Interviewer: The target is the bacterial ribonuclease VapC: MILLDTNIVVAYLNGRANLAQQIADHLPEIAIPSLVAAELYFGACASTRAEENLAKLDRFLQIIPTVNFDLSAARTCGTLKADLRKRGRPTGEVDAWIAAMALTHTATLVTHNTKDFQHIAGLRLEDWLATSS

The starting minibinder is: ESESESEEEKEEQIEEFKKLAKNADEILEKLERKLRKRGYSEESIEEQKKKLVELFQLIYDYLQ

Predicted starting complex, target first:
């Protein structure tokens, strides 16, 4: 399973060709965390072309499945946040929830903000917007 | 979520996507070969190909 973070989905919806290729290369393994879907809907609603962006997002999420934040992810999230707090490395609330979903599903998280997640043990990260280096 | 890209950079990305979409048949054949090698049924392969076509069409519709 491969979970896409918000910045990856936004770049894809804006026509980034390498992301279209990456999504093609990894079907059927791709899914969207429900918390990422919430961020995407907020962004669409807050945009100047909200109706158009909502329609585009609705179509995208009808094609690519979402993964819900369930009780197992909640337990993982609580454990993760407590550990990071003890180590003096608190993380953002939404980032912790997304990371917990990836850990619970043994999924790779694809994000352009790998620095925000690098300190989380056991989390596999990829950046599909990184340049060739 | 709306700010990091210039209009010129956005235009270049859109043009690269259009080039990729013109090669959609090749991309679909690659997907078909990969899924067949993994043992997916013909029905499942067709489902994934339809998803990929819809994903490309989604972006292409908003580039017009």
């Amino acid at each position: 399973m491969i979970l896409l973070d918000t910045n990856i989905v936004v770049a894809y919806l804006n026509g980034r060709a390498n992301l279209a290729q990456q999504i093609a290369d990894h079907l059927p393994e791709i899914a969207i965390p429900s918390l990422v879907a919430a961020e995407l809907y907020f962004g669409a609603c807050a945009s100047t072309r909200a109706e158009e962006n909502l329609a585009k997002l609705d179509r995208f999420l009808q094609i690519i499945p979402t993964v819900n934040f369930d009780l197992s992810a909640a337990r993982t999230c609580g454990t993760l946040k407590a550990d990071l707090r003890k180590r003096g490395r608190p993380t953002g609330e939404v980032d912790a929830w997304i990371a917990a979903m990836a850990l619970t599903h043994t999924a790779t998280l694809v994000t352009h903000n790998t620095k925000d997640f690098q300190h989380i043990a056991g989390l596999r990260l990829e950046d599909w917007l990184a340049t060739s280096s | 979520e709306s700010e990091s890209e210039s209009e010129e950079e956005k235009e270049e990305q859109i043009e690269e996507f259009k080039k990729l979409a013109k090669n959609a048949d090749e991309i679909l054949e690659k997907l078909e070969r990969k899924l067949r090698k993994r043992g997916y049924s013909e029905e499942s392969i067709e489902e994934q190909k339809k998803k990929l076509v819809e994903l490309f069409q989604l972006i292409y519709d908003y580039l017009q």

Designer: All structures and binding effects here are computed, not measured.

Interviewer: What does the binder change L58->M do?

Designer: It is predicted to bind more tightly, giving a new lead. In the second helix, methionine keeps leucine's packing on target R59 and F60 but leaves K56. Binder Q13 and E16 gain hydrogen bonds to the target backbone, so a subtle repositioning may explain the gain.

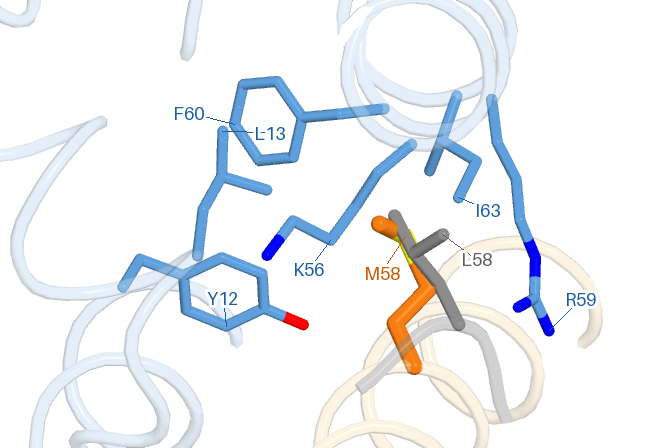
L58->M beside target K56, R59 and F60, with old side chains gray, new ones orange and target residues blue. These views use one predicted model apiece and draw its polar contacts as dashes; the text goes by what most predictions agree on, which may be fewer bonds.

Interviewer: And E16->Q, K34->E and L52->Y together?

Designer: The variant is predicted to bind far worse, with no reliable placement, so the lead stays. Binder E16 and K34 were hydrogen-bonding to the target backbone, and L52 lay against target A24 and L27. Putting glutamate near the target's acidic D25 could be costly, but no change is isolated.

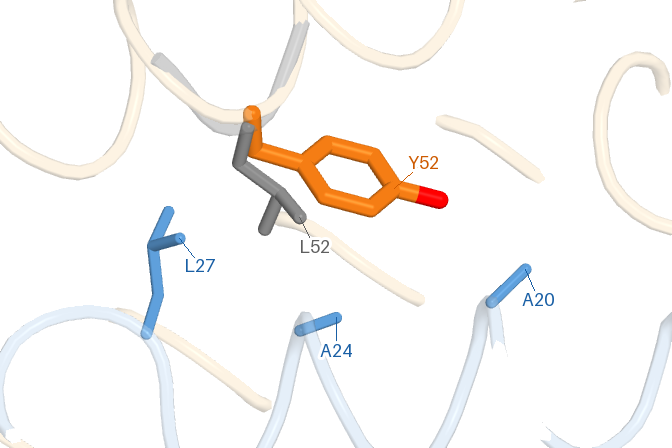
L52->Y with target A20, A24 and L27.

Interviewer: What about D61->E?

Designer: This is predicted to stabilize the complex, and it carries forward. Both acids form a salt bridge with target R59. The longer one may reach more comfortably, though the contacts show no difference.

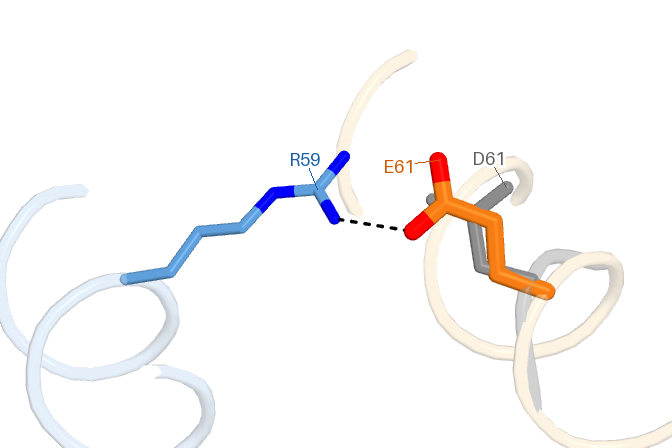
D61->E with target R59.

Interviewer: Next come E3->F, S4->D and Q13->N.

Designer: Together they are predicted to bind better and become the current lead. Positions 3 and 4, in the binder's N-terminal tail, had no lasting contact. Now F3 nestles among target V10, L13, G43, A44, S47 and N53, while D4 hydrogen-bonds to T48. Binder N13 retains glutamine's bond to the backbone of target N14. Burying an aromatic ring on this largely nonpolar patch plausibly helps, although the three changes share the credit.

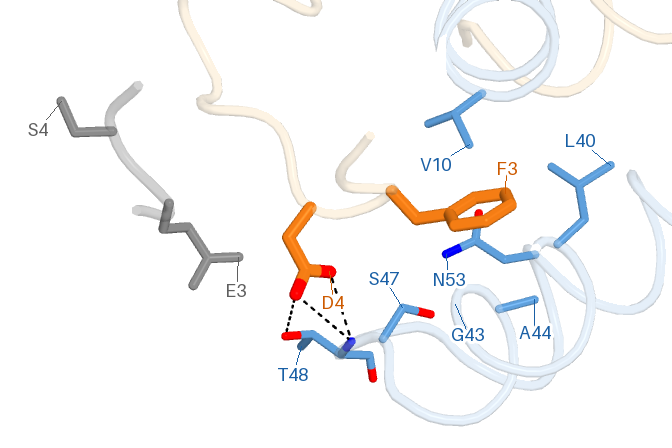
E3->F and S4->D near target V10, G43, S47 and T48, with the old binder superposed on the new pose.

Interviewer: How does I27->L fare?

Designer: Predicted binding is essentially unchanged, so isoleucine stays. This first-helix position only grazes the target, at A24 before and at Q21 and D25 after.

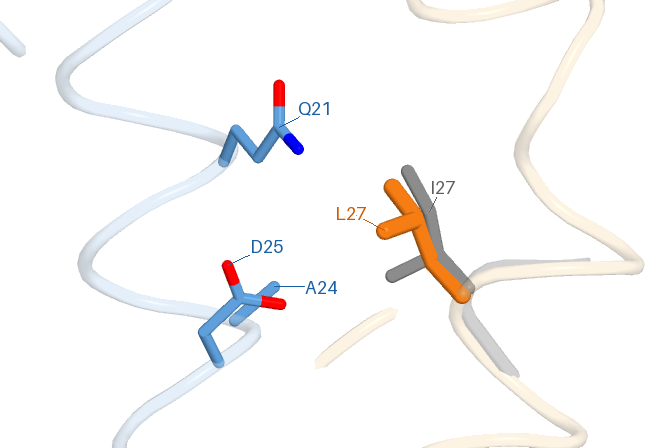
I27->L with target Q21, A24 and D25.

Interviewer: And R38->Y?

Designer: It is predicted to bind about equally well and is not adopted. Arginine's salt bridge to target E29 disappears, and tyrosine finds no stable partner. That bridge apparently contributes little, as is common for charge pairs exposed to water.

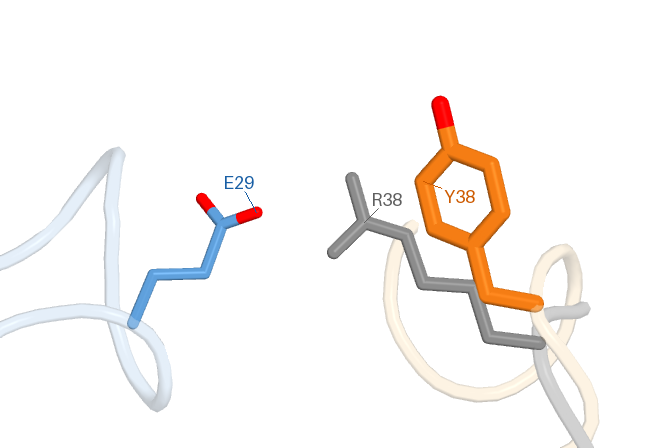
R38->Y with target E29.

Interviewer: What happens with S2->A?

Designer: The prediction hardly moves, and serine remains. The tail loses a backbone hydrogen bond to target N14, with alanine just brushing V10 and N14, so that bond seems dispensable.

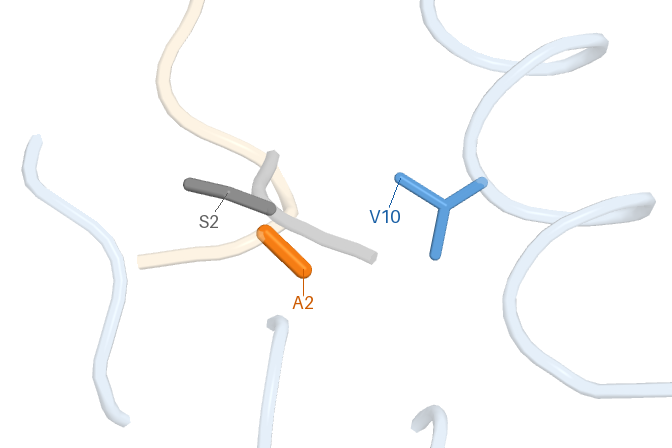
S2->A with target V10.

Interviewer: Take F3->L, L55->E and Y62->R.

Designer: These are predicted to destabilize the complex severely, leaving no trustworthy pose, and are dropped. The tail loses its ring, and binder Y62 no longer offers one to target E52 and K56. Binder L55 sat among target Y12, F60, I63 and I64, where burying a charge should be expensive. Any of these could contribute.

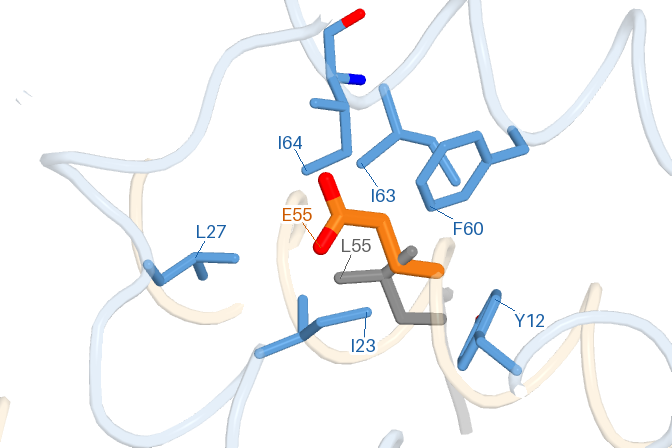
L55->E near target Y12, F60, I63 and I64, with the variant superposed on the earlier pose.

Interviewer: What about E1->S, M58->L and E61->D?

Designer: This combination is predicted to bind more tightly and takes over as lead. Binder E1 rested on target N7, whereas S1 hydrogen-bonds to the backbone of G43 and lies against A46 and S47. Binder F3 also gains a backbone bond to target N14. Positions 58 and 61 return to their starting residues with the same partners. Since that undoes two earlier gains, a better-seated tail is a likely explanation, though it is not tested alone.

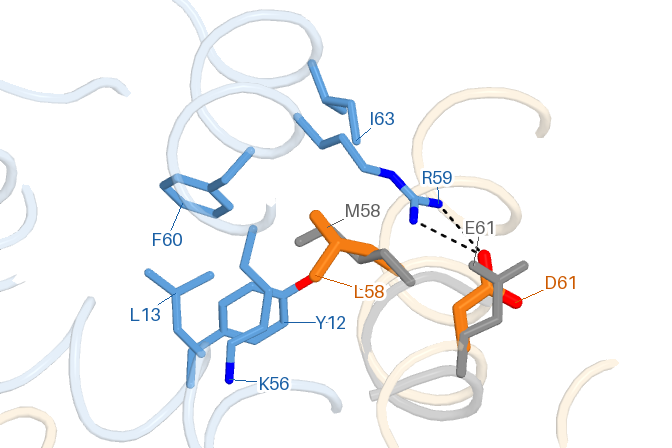
M58->L and E61->D with target K56, R59 and F60.

Interviewer: Then S1->P, L35->T and E46->Q?

Designer: Weaker binding is predicted, so the lead holds. Proline shifts to target N7, giving up serine's hydrogen bond. The smaller, more polar T35 loses most of leucine's contact with target P28, while binder position 46 stays off the interface. Either loss might matter.

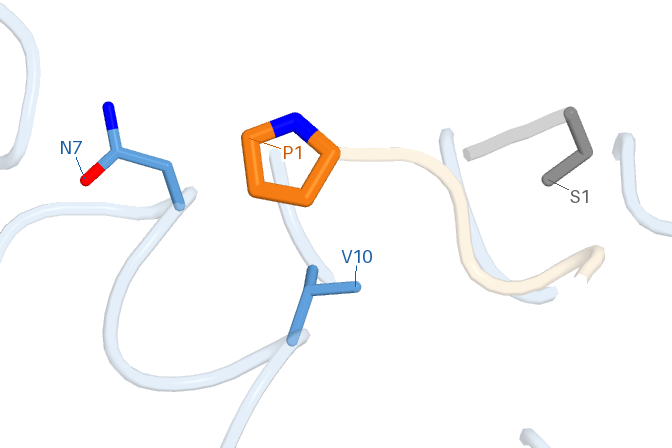
S1->P near target N7 and V10, with the old binder superposed on the new pose.

Interviewer: How about F3->W, L20->N and L52->Y?

Designer: The trio is predicted to bind worse and is set aside. Tryptophan keeps the ring's contacts and also reaches target L57 and the backbone of L40. Binder Y52 still meets target A24. But N20 only skims the helix where leucine covered target A17, A20 and Q21. Losing that nonpolar cover may outweigh the extra contacts, or the larger rings may fit with strain.

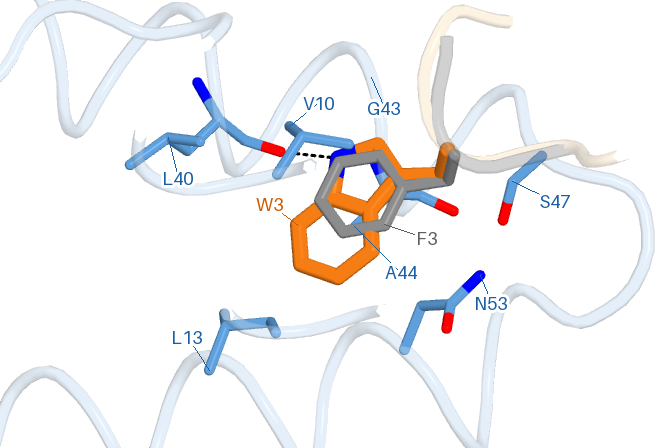
F3->W with target V10, L13, L40, G43 and A44.

Interviewer: And S1->P with E5->I and A21->V?

Designer: The complex is predicted to be about as stable, and none is kept. Proline now lies on target T6, N7 and V10, isoleucine touches target N14 as glutamate did, and binder position 21 has no regular partner. Serine's hydrogen bond thus looks replaceable, which shifts suspicion for the earlier proline variant toward L35->T.

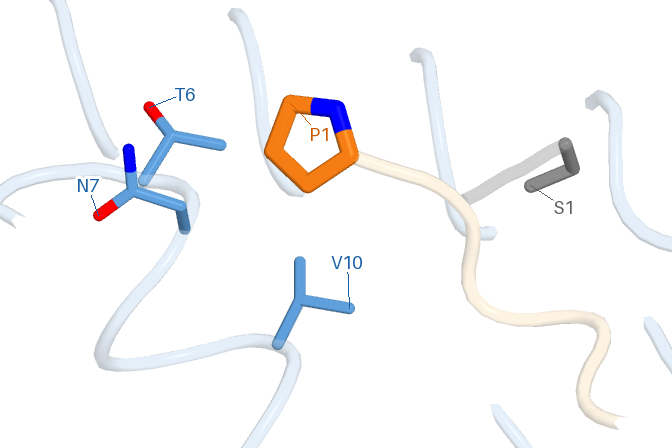
S1->P near target T6, N7 and V10, with the old binder superposed on the new pose.

Interviewer: What does F17->A do?

Designer: It is predicted to bind more weakly, so phenylalanine stays. The ring rested on target A20, while alanine scarcely reaches A17. Binder L20, L55 and L58 also lose contacts, suggesting that the ring's bulk helps seat both helices.

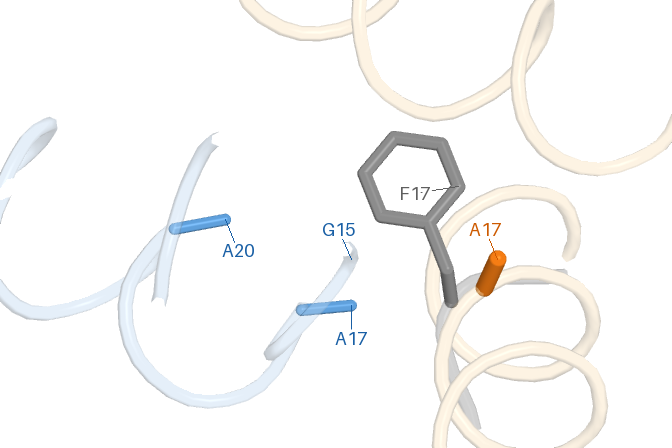
F17->A with target G15, A17 and A20.

Interviewer: And Q57->N?

Designer: No real difference is predicted, and glutamine stays. Both amides sit at the fringe of target R59, so length seems unimportant.

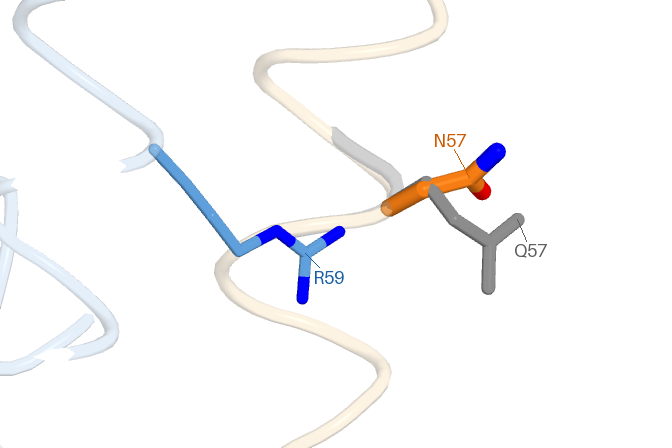
Q57->N with target R59.

Interviewer: Consider D4->L, E7->K and I59->G.

Designer: They are predicted to bind much more weakly, with no dependable pose, and are discarded. Leucine cannot make aspartate's side-chain hydrogen bonds at target T48. Glycine removes binder I59's packing on target Y12 and L13 and may loosen the helix. Binder E7 had no persistent contact. Their individual costs are unknown.

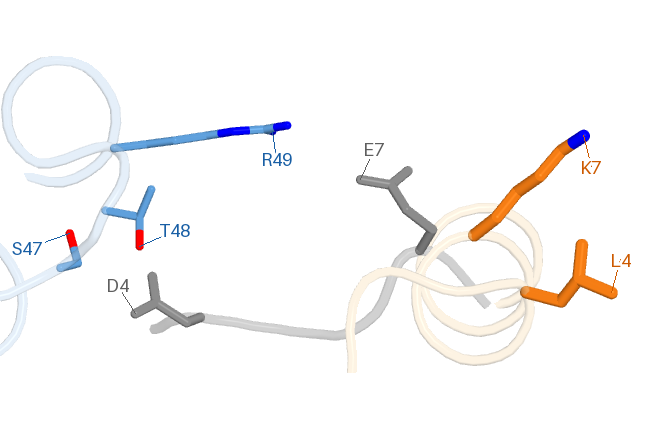
D4->L and E7->K near target S47, T48 and R49, with the variant superposed on the earlier pose.

Interviewer: What about E16->Q alone?

Designer: Binding is predicted to stay much the same, so the lead stands. Either residue only brushes target A17. This points toward K34->E or L52->Y in the earlier combination, although that step used a different lead.

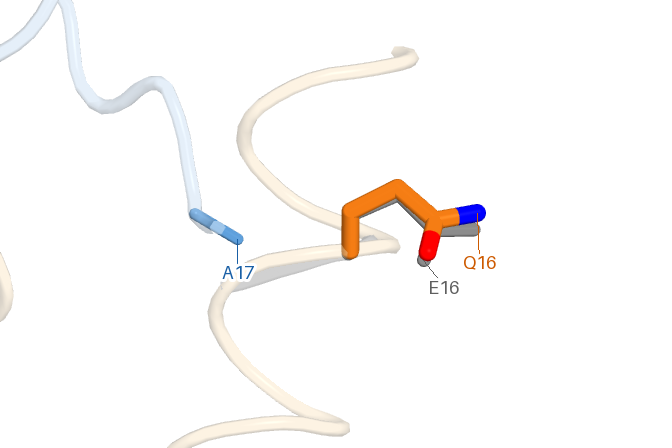
E16->Q with target A17.

Interviewer: Which design comes out best?

Designer: The current lead, which differs from the start by E1->S, E3->F, S4->D and Q13->N. It has a confidently modelled interface and is predicted to bind far better than the start: SSFDESEEEKEENIEEFKKLAKNADEILEKLERKLRKRGYSEESIEEQKKKLVELFQLIYDYLQ

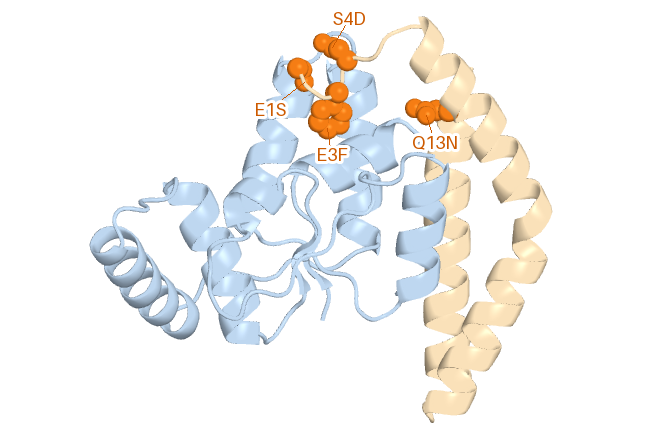
The final complex, with the target pale blue, the binder pale orange and side chains that differ from the start as orange spheres.

Interviewer: What does this target want from a binder?

Designer: The predictions favor an anchored tail, with phenylalanine at binder position 3 against target V10, L13 and A44, and a hydrogen-bonding residue like D4 beside target T48. They favor nonpolar bulk along the first helix, with F17 and L20 over target A20 and L35 on target P28. On the second helix, binder L55, I59 and leucine or methionine at 58 cover the surface around target Y12 and F60, while an acid at 61 pairs with target R59. Binder positions 2, 16, 27, 38 and 57 tolerate the substitutions tried.

The clearest thing to avoid is shrinking F17. Evidence from combined changes also argues against polar residues at binder positions 20 and 35, an acid at 34 or 55, and glycine at 59.